Side-chain swaps in a nanobody against response regulator Rcp1

A glutamate at the end of a helix sits at the centre of this site on the target, the response regulator Rcp1 from Gammaproteobacteria. It is followed by a loop that begins with a lysine. The binder is a nanobody (VHH) of 115 residues. All structures and binding effects described here are computed, and none has been measured.

Target sequence: MSKKLSVLIVEDDDVSAESITRSLRKVAPDIEIIHAEEGKTAIEILEKTHPDKVIKSPFLVLLDLNMPVMNGFEFLEYIRDSKNLQDTVIFILTTSNDDTDRSRAYANNVAGYMVKSEVGPQFAKLTTLLSAYRSAVELNS

Starting binder: QLQLVESGGGLVQAGGSMRLSCAASRNLTFSGMGWHRQAPGKQRELVAKIGHITIYYADSVKGRFTISRDNTKNTVYLQMNSLKVEDTAVYYCAAIDGSTWDEYWGQGTQVTVSS

Structure prediction before any mutation:
Amino acid sequence: MSKKLSVLIVEDDDVSAESITRSLRKVAPDIEIIHAEEGKTAIEILEKTHPDKVIKSPFLVLLDLNMPVMNGFEFLEYIRDSKNLQDTVIFILTTSNDDTDRSRAYANNVAGYMVKSEVGPQFAKLTTLLSAYRSAVELNS
Amino acid sequence: QLQLVESGGGLVQAGGSMRLSCAASRNLTFSGMGWHRQAPGKQRELVAKIGHITIYYADSVKGRFTISRDNTKNTVYLQMNSLKVEDTAVYYCAAIDGSTWDEYWGQGTQVTVSS
């Protein structure tokens, strides 16, 4: 049996979030996925104040950098400044192929940086990575 | 062992105000803390929650209730203004530990709003 892992997708584009969700569930049908359309909603979920959405440990975050209102860097920096959340495993999945964005993300200790155009059809490289990560890695709570 | 102790409940006239307190036995600065209530014959419902920078209120209490916390005292407060008879319930403090994600509950305090 695969280990339980929850994924928080922080992504303002509902079409992208649904596509990622469908692709992940094809390879891990039992994976728990929570979608936050904004950085603020993601913070409410992580602070356990969201009325309807609950994420269970262990979890990781898939973060899009290009979001309106609270962009992905504002969210990432909040997480790294938070004593309880600073160790959260975050993978970037974004349209940006900008070297500056990648450097800034890694300066905030992301586990990896993926460009949406480079992960293959149906997010194949993402699903391969997360499947291997789930089976091989012990996550901190 | 984490303990949550509510105080401040009692009887109040409609239109009045009341403040509930919930003291935690240890530091919960980055935990979600809040209040639920259960009226006679009804299911327990979420009233308000407070995190580090986020706050949630149920629609039925927005504008009338204010949740706040004092992290130096490990205490969460619920200020209830413009109370209605419909606010009559047992109010429970709850917390989710930020490290273990375990959920903890107080024993409840009765709030009764008379017309």

Numbering runs sequentially along each chain and follows no antibody scheme. In the starting model, the binder's CDR2 residues His52, Ile53 and Thr54 hydrogen-bond to that glutamate, target Glu47. CDR1 lies beside target Lys83 and Asn84, while CDR3 rests against target Lys48 and the loop beyond it. Each variant carries one swap in the binder and is compared with the baseline, the best design up to that point.

1. How should the I53G variant rank against the baseline in predicted binding? Far below it. Binder Ile53, in CDR2, lies against the target's helical residues Ile43 and Tyr78, and its backbone hydrogen-bonds to target Glu47. With glycine there, the model finds no reliable way to dock the binder. The likely cost is the loss of nonpolar packing, perhaps along with a looser backbone. Ile53 stays.

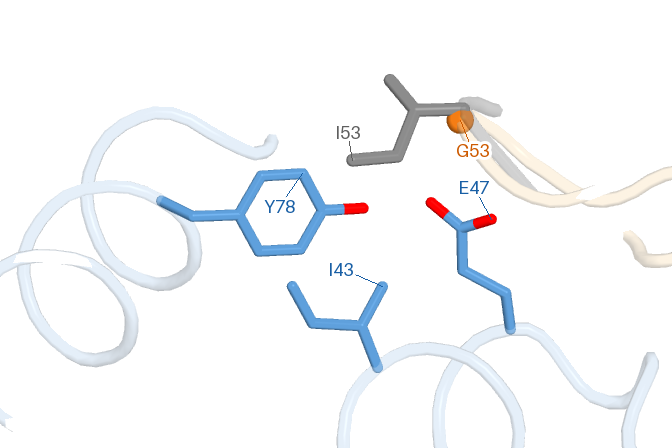
The I53G swap, laid onto the baseline pose near target Ile43, Glu47 and Tyr78, with the old side chain gray, the new one orange and target residues blue. These views use one predicted model apiece and draw its polar contacts as dashes; the description keeps to bonds found in a majority of the models.

2. Briefly, what does K49Q do to predicted binding? It impairs it greatly. Binder Lys49, in CDR2, hydrogen-bonds to the backbone of target Lys48 and rests against target Thr49. The glutamine variant has no dependable pose. Glutamine can also donate hydrogen bonds, but it is shorter and uncharged, so lysine's reach or charge may be what suits this loop. The baseline is unchanged.

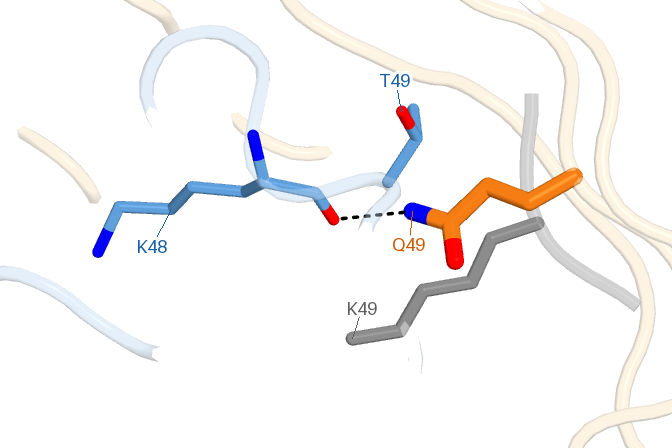
The K49Q swap beside target Lys48 and Thr49.

3. Is the binder predicted to bind the target better with S31R? No, worse. Binder Ser31, in CDR1, only grazes target Glu47 and Asn84, yet with arginine in its place the binder's position becomes uncertain. A residue that makes little contact does not necessarily have room to grow, and arginine may be too bulky here. The swap is dropped.

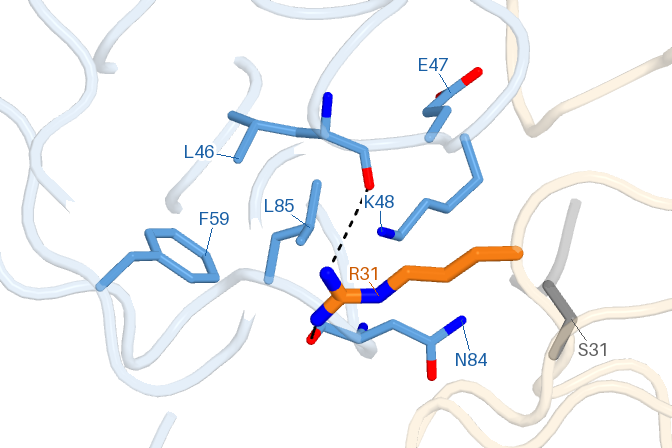
The S31R swap among target Leu46, Glu47, Lys48, Phe59, Asn84 and Leu85.

4. Does I53L make the binder stick better in the model? No, it makes predicted binding worse. Leucine matches isoleucine in size and hydrophobicity, but the variant yields no trustworthy pose to confirm the packing against target Ile43 and Tyr78. Leucine branches one carbon farther from the backbone, which suggests that shape matters here as well as greasiness. Ile53 is retained.

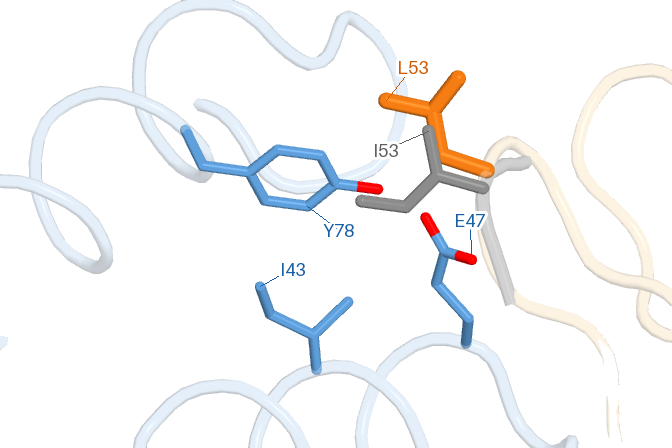
The I53L swap with target Ile43, Glu47 and Tyr78.

5. Should we expect I53R to boost binding? No, expect a decline. Arginine puts a flexible, charged side chain where isoleucine meets target Ile43 and Tyr78, and the model cannot settle on a placement. The penalty is milder than with glycine, possibly because arginine's aliphatic stem still offers some nonpolar surface. The starting design remains the baseline.

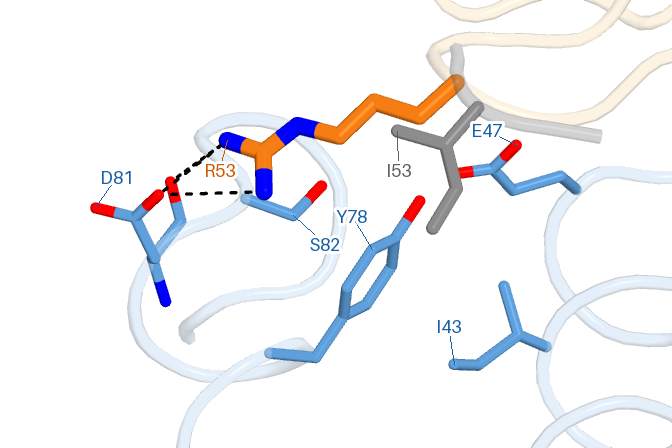
The I53R swap with target Ile43, Glu47, Tyr78, Asp81 and Ser82.

6. Would a colleague be justified in expecting the S99R variant to bind more poorly than the baseline? No, it is predicted to bind far more strongly. Binder Ser99, in CDR3, has no lasting contact with the target, and Arg99 merely brushes target Asn84. Elsewhere, binder Ser31 gains a hydrogen bond to the backbone of target Glu47, while binder Phe30 stops packing against Asn84. These small shifts do not explain so large a gain, though added positive charge might suit the site's acidic residues. S99R is carried forward.

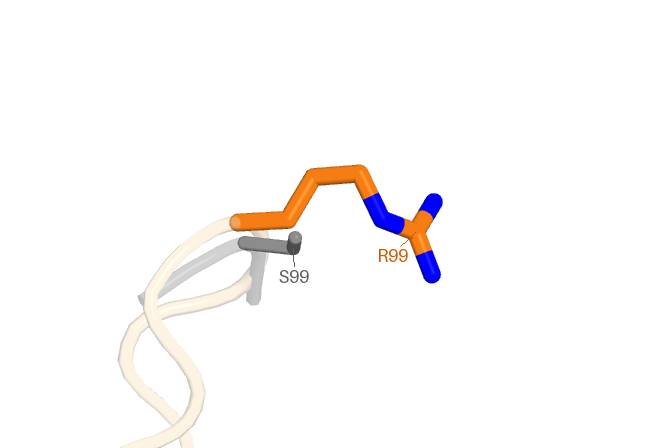
The S99R swap, with no target residue near enough to be drawn.

7. Where does the K49Y variant rank against the new baseline in computed binding? Far below it. In this baseline, binder Lys49 lies against target Thr49, and with tyrosine no convincing complex emerges. Both glutamine and tyrosine remove a positive charge from the end of a long, slender side chain, so that combination is probably what the position needs. Lys49 stays.

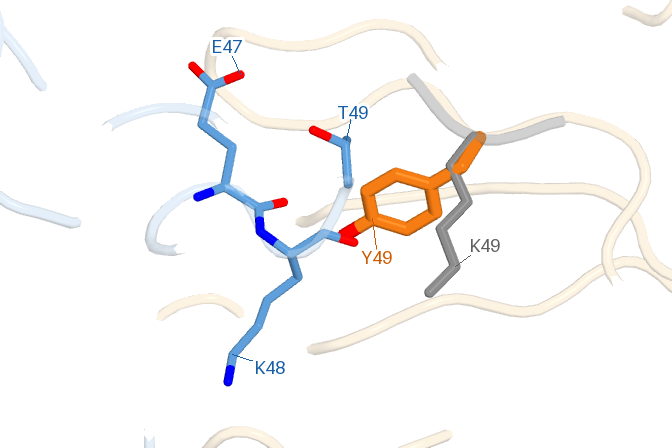
The K49Y swap, laid onto the baseline pose beside target Glu47, Lys48 and Thr49.

8. In short, how does W101Y affect modelled binding? It impairs it severely. Binder Trp101, in CDR3, spreads across target Lys48, Ile55, Lys56, Ser57 and Phe59. Of these, tyrosine keeps only Lys48 and Lys56. The CDR1 residues Ser31 and Gly32 also lose their hydrogen bonds to the backbone of target Glu47. The smaller ring apparently cannot cover the surface that the indole spans, and may leave the neighbouring loop less well seated. Trp101 is kept.

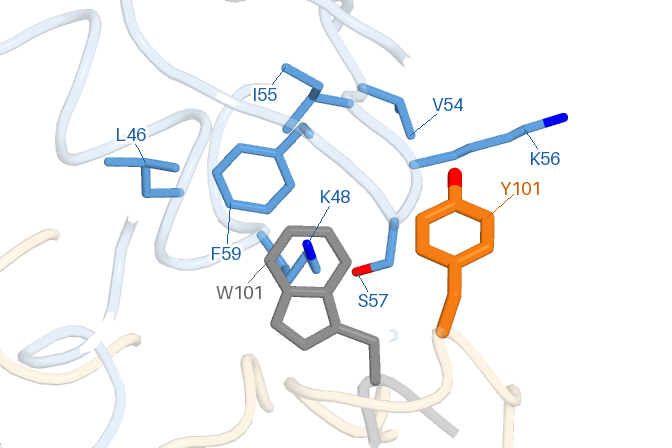
The W101Y swap against target Leu46, Lys48, Val54, Ile55, Lys56, Ser57 and Phe59.

9. Does the model have the binder holding the target better with F30N? No, far worse. Binder Phe30, in CDR1, now only skims target Asn84, whereas asparagine packs against it. Binder His52 gains a hydrogen bond to target Tyr78, and binder Trp101 picks up target Val54 but loses Ser57 and Phe59. The phenyl ring may help to shape the binder's own loops, which would explain a large effect from a residue with so little direct contact. Phe30 remains.

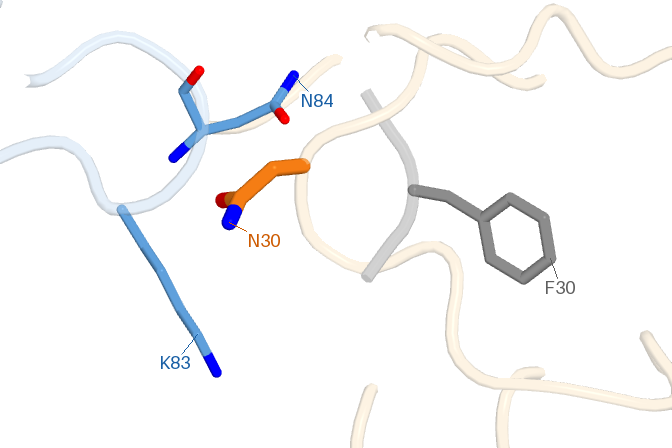
The F30N swap near target Lys83 and Asn84.

10. Does G32S help the binder stick to the target? Yes, it improves predicted binding. Binder Gly32, in CDR1, makes a backbone-to-backbone hydrogen bond with target Glu47. Serine bonds to the backbone of both Glu47 and Lys48 and also packs against Lys48. Binder Lys49 regains its hydrogen bond to the Lys48 backbone as well. A small hydroxyl side chain seems well suited to the exposed backbone groups where the target's helix ends. G32S joins S99R in the baseline.

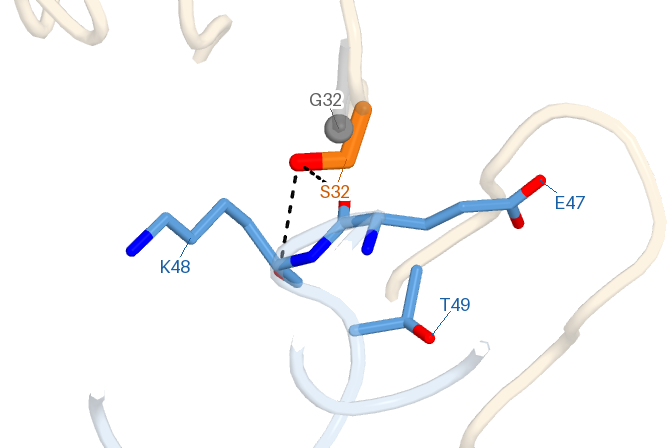
The G32S swap beside target Glu47, Lys48 and Thr49.

11. Should we expect T29D to strengthen binding? Yes, a boost is predicted. Binder Thr29, in CDR1, hardly reaches target Asn84, but aspartate forms a hydrogen bond with it. Binder Ser31 also comes to rest against target Glu47. A carboxylate is a good acceptor for an asparagine amide, and this link plausibly steadies the edge of the interface. T29D is carried forward with G32S and S99R.

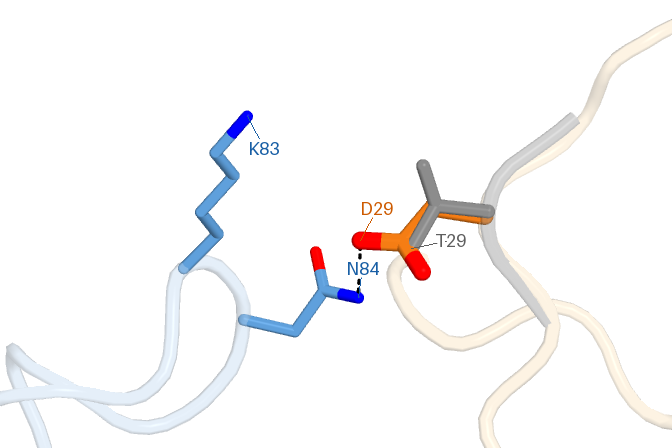
The T29D swap near target Lys83 and Asn84.

12. Is it true that S31R, made on this updated baseline, binds more poorly in the model? Yes, far more poorly. Binder Ser31 now packs against target Glu47 and hydrogen-bonds to its backbone. Arginine bonds to the backbone of target Leu46 instead and lies along Leu46, Glu47 and Lys48. Meanwhile, binder Ser32 loses its bond to the Lys48 backbone, and binder Trp101 loses touch with target Lys56. Arginine covers more of the target but appears to unsettle its neighbours, consistent with its earlier decline. Ser31 stays.

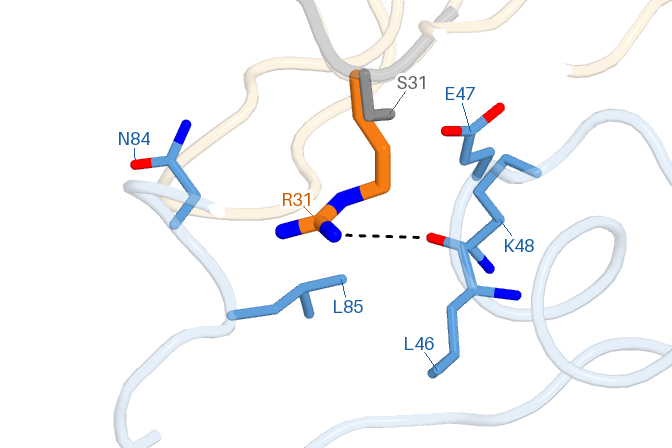
The S31R swap among target Leu46, Glu47, Lys48, Asn84 and Leu85.

13. How does the I53T variant compare with the baseline in predicted binding? It ranks far below. The binder adopts a different pose, in which Thr53 hydrogen-bonds to target Asp14, in place of isoleucine's contacts with target Ile43, Glu47 and Tyr78. Threonine shares isoleucine's branching but is smaller and polar. Taken with glycine, leucine and arginine, this suggests that the patch wants nonpolar bulk and isoleucine's shape together. The swap is set aside.

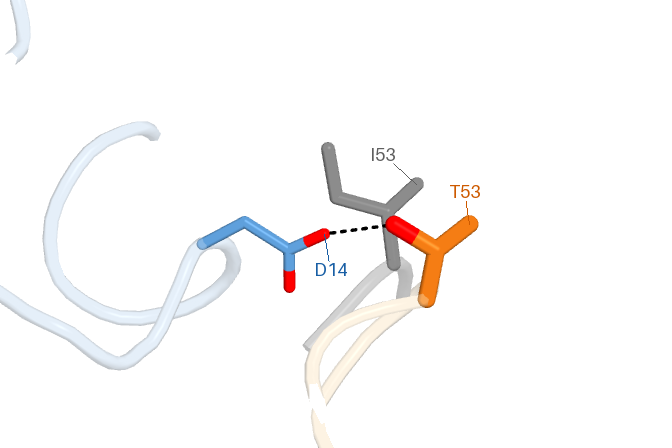
The I53T swap near target Asp14, with the baseline binder laid onto the variant's pose.

14. Briefly, what is the predicted effect of I96W on binding? It impairs it. Binder Ile96, in CDR3, leans on target Lys48, and tryptophan does the same without reaching any new partner. Binder Ser31, however, loses its hydrogen bond to the backbone of target Glu47. The extra bulk may nudge CDR1 out of place. Ile96 is retained.

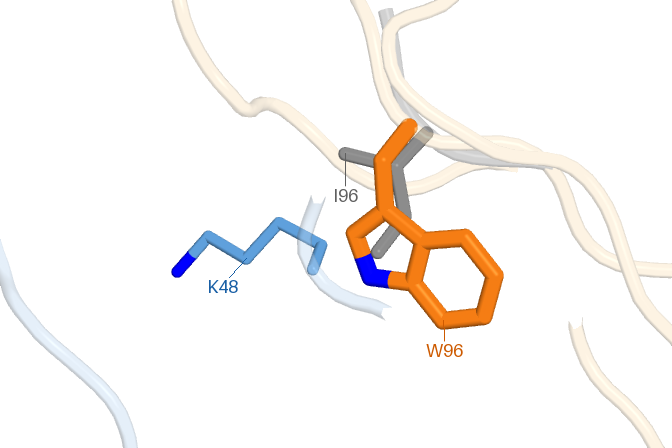
The I96W swap next to target Lys48.

15. Is the binder expected to bind better with Y56F? No, about the same. Binder Tyr56, in CDR2, sits against target Pro51, and phenylalanine keeps that contact. Aromatic rings pair well with proline, so the ring probably does the work while the hydroxyl adds little. The baseline keeps Tyr56.

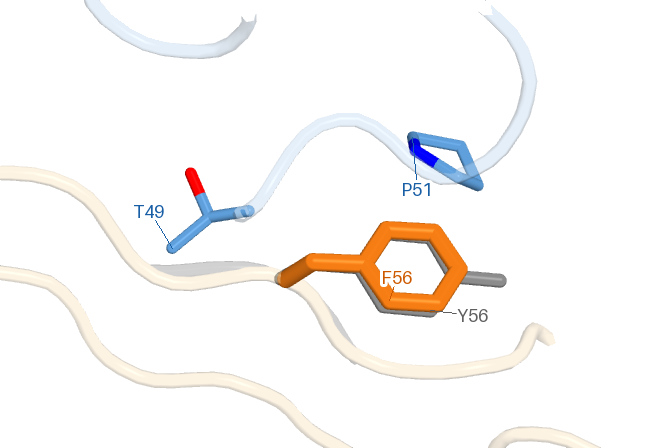
The Y56F swap beside target Thr49 and Pro51.

The best design overall is T29D/G32S/S99R. Its predicted binding is far better than that of the starting binder, and its interface is modelled with confidence.

Final binder: QLQLVESGGGLVQAGGSMRLSCAASRNLDFSSMGWHRQAPGKQRELVAKIGHITIYYADSVKGRFTISRDNTKNTVYLQMNSLKVEDTAVYYCAAIDGRTWDEYWGQGTQVTVSS

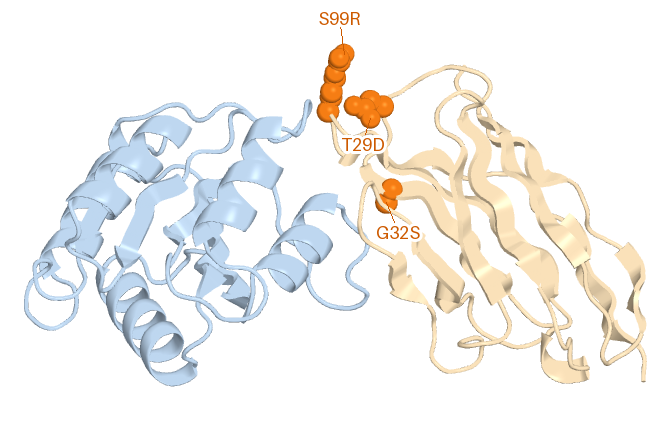
The whole final complex, with the target pale blue, the binder pale orange and the T29D/G32S/S99R side chains as orange spheres.

The predictions favor a binder that surrounds target Glu47 and Lys48 with hydrogen bonds, many of them involving backbone atoms. Small serines at binder positions 31 and 32 and a lysine at 49 serve this purpose, alongside the CDR2 stretch from His52 to Thr54. Around that polar centre, they favor isoleucine at 53 against target Ile43 and Tyr78, tryptophan at 101 across the surface from target Lys48 to Phe59, and the modest bulk of isoleucine at 96. Either tyrosine or phenylalanine at 56 can cover target Pro51. At the rim, they favor aspartate at 29 to meet target Asn84, as well as phenylalanine at 30 and arginine at 99, although direct contacts do not account for these last two.

The swaps to avoid, according to the predictions, are those that put a large side chain at binder position 31 or 96, shrink Phe30 or Trp101, take the lysine from 49, or alter the shape or polarity of Ile53. A new contact is worth little if the swap disturbs the hydrogen bonds and packing around it.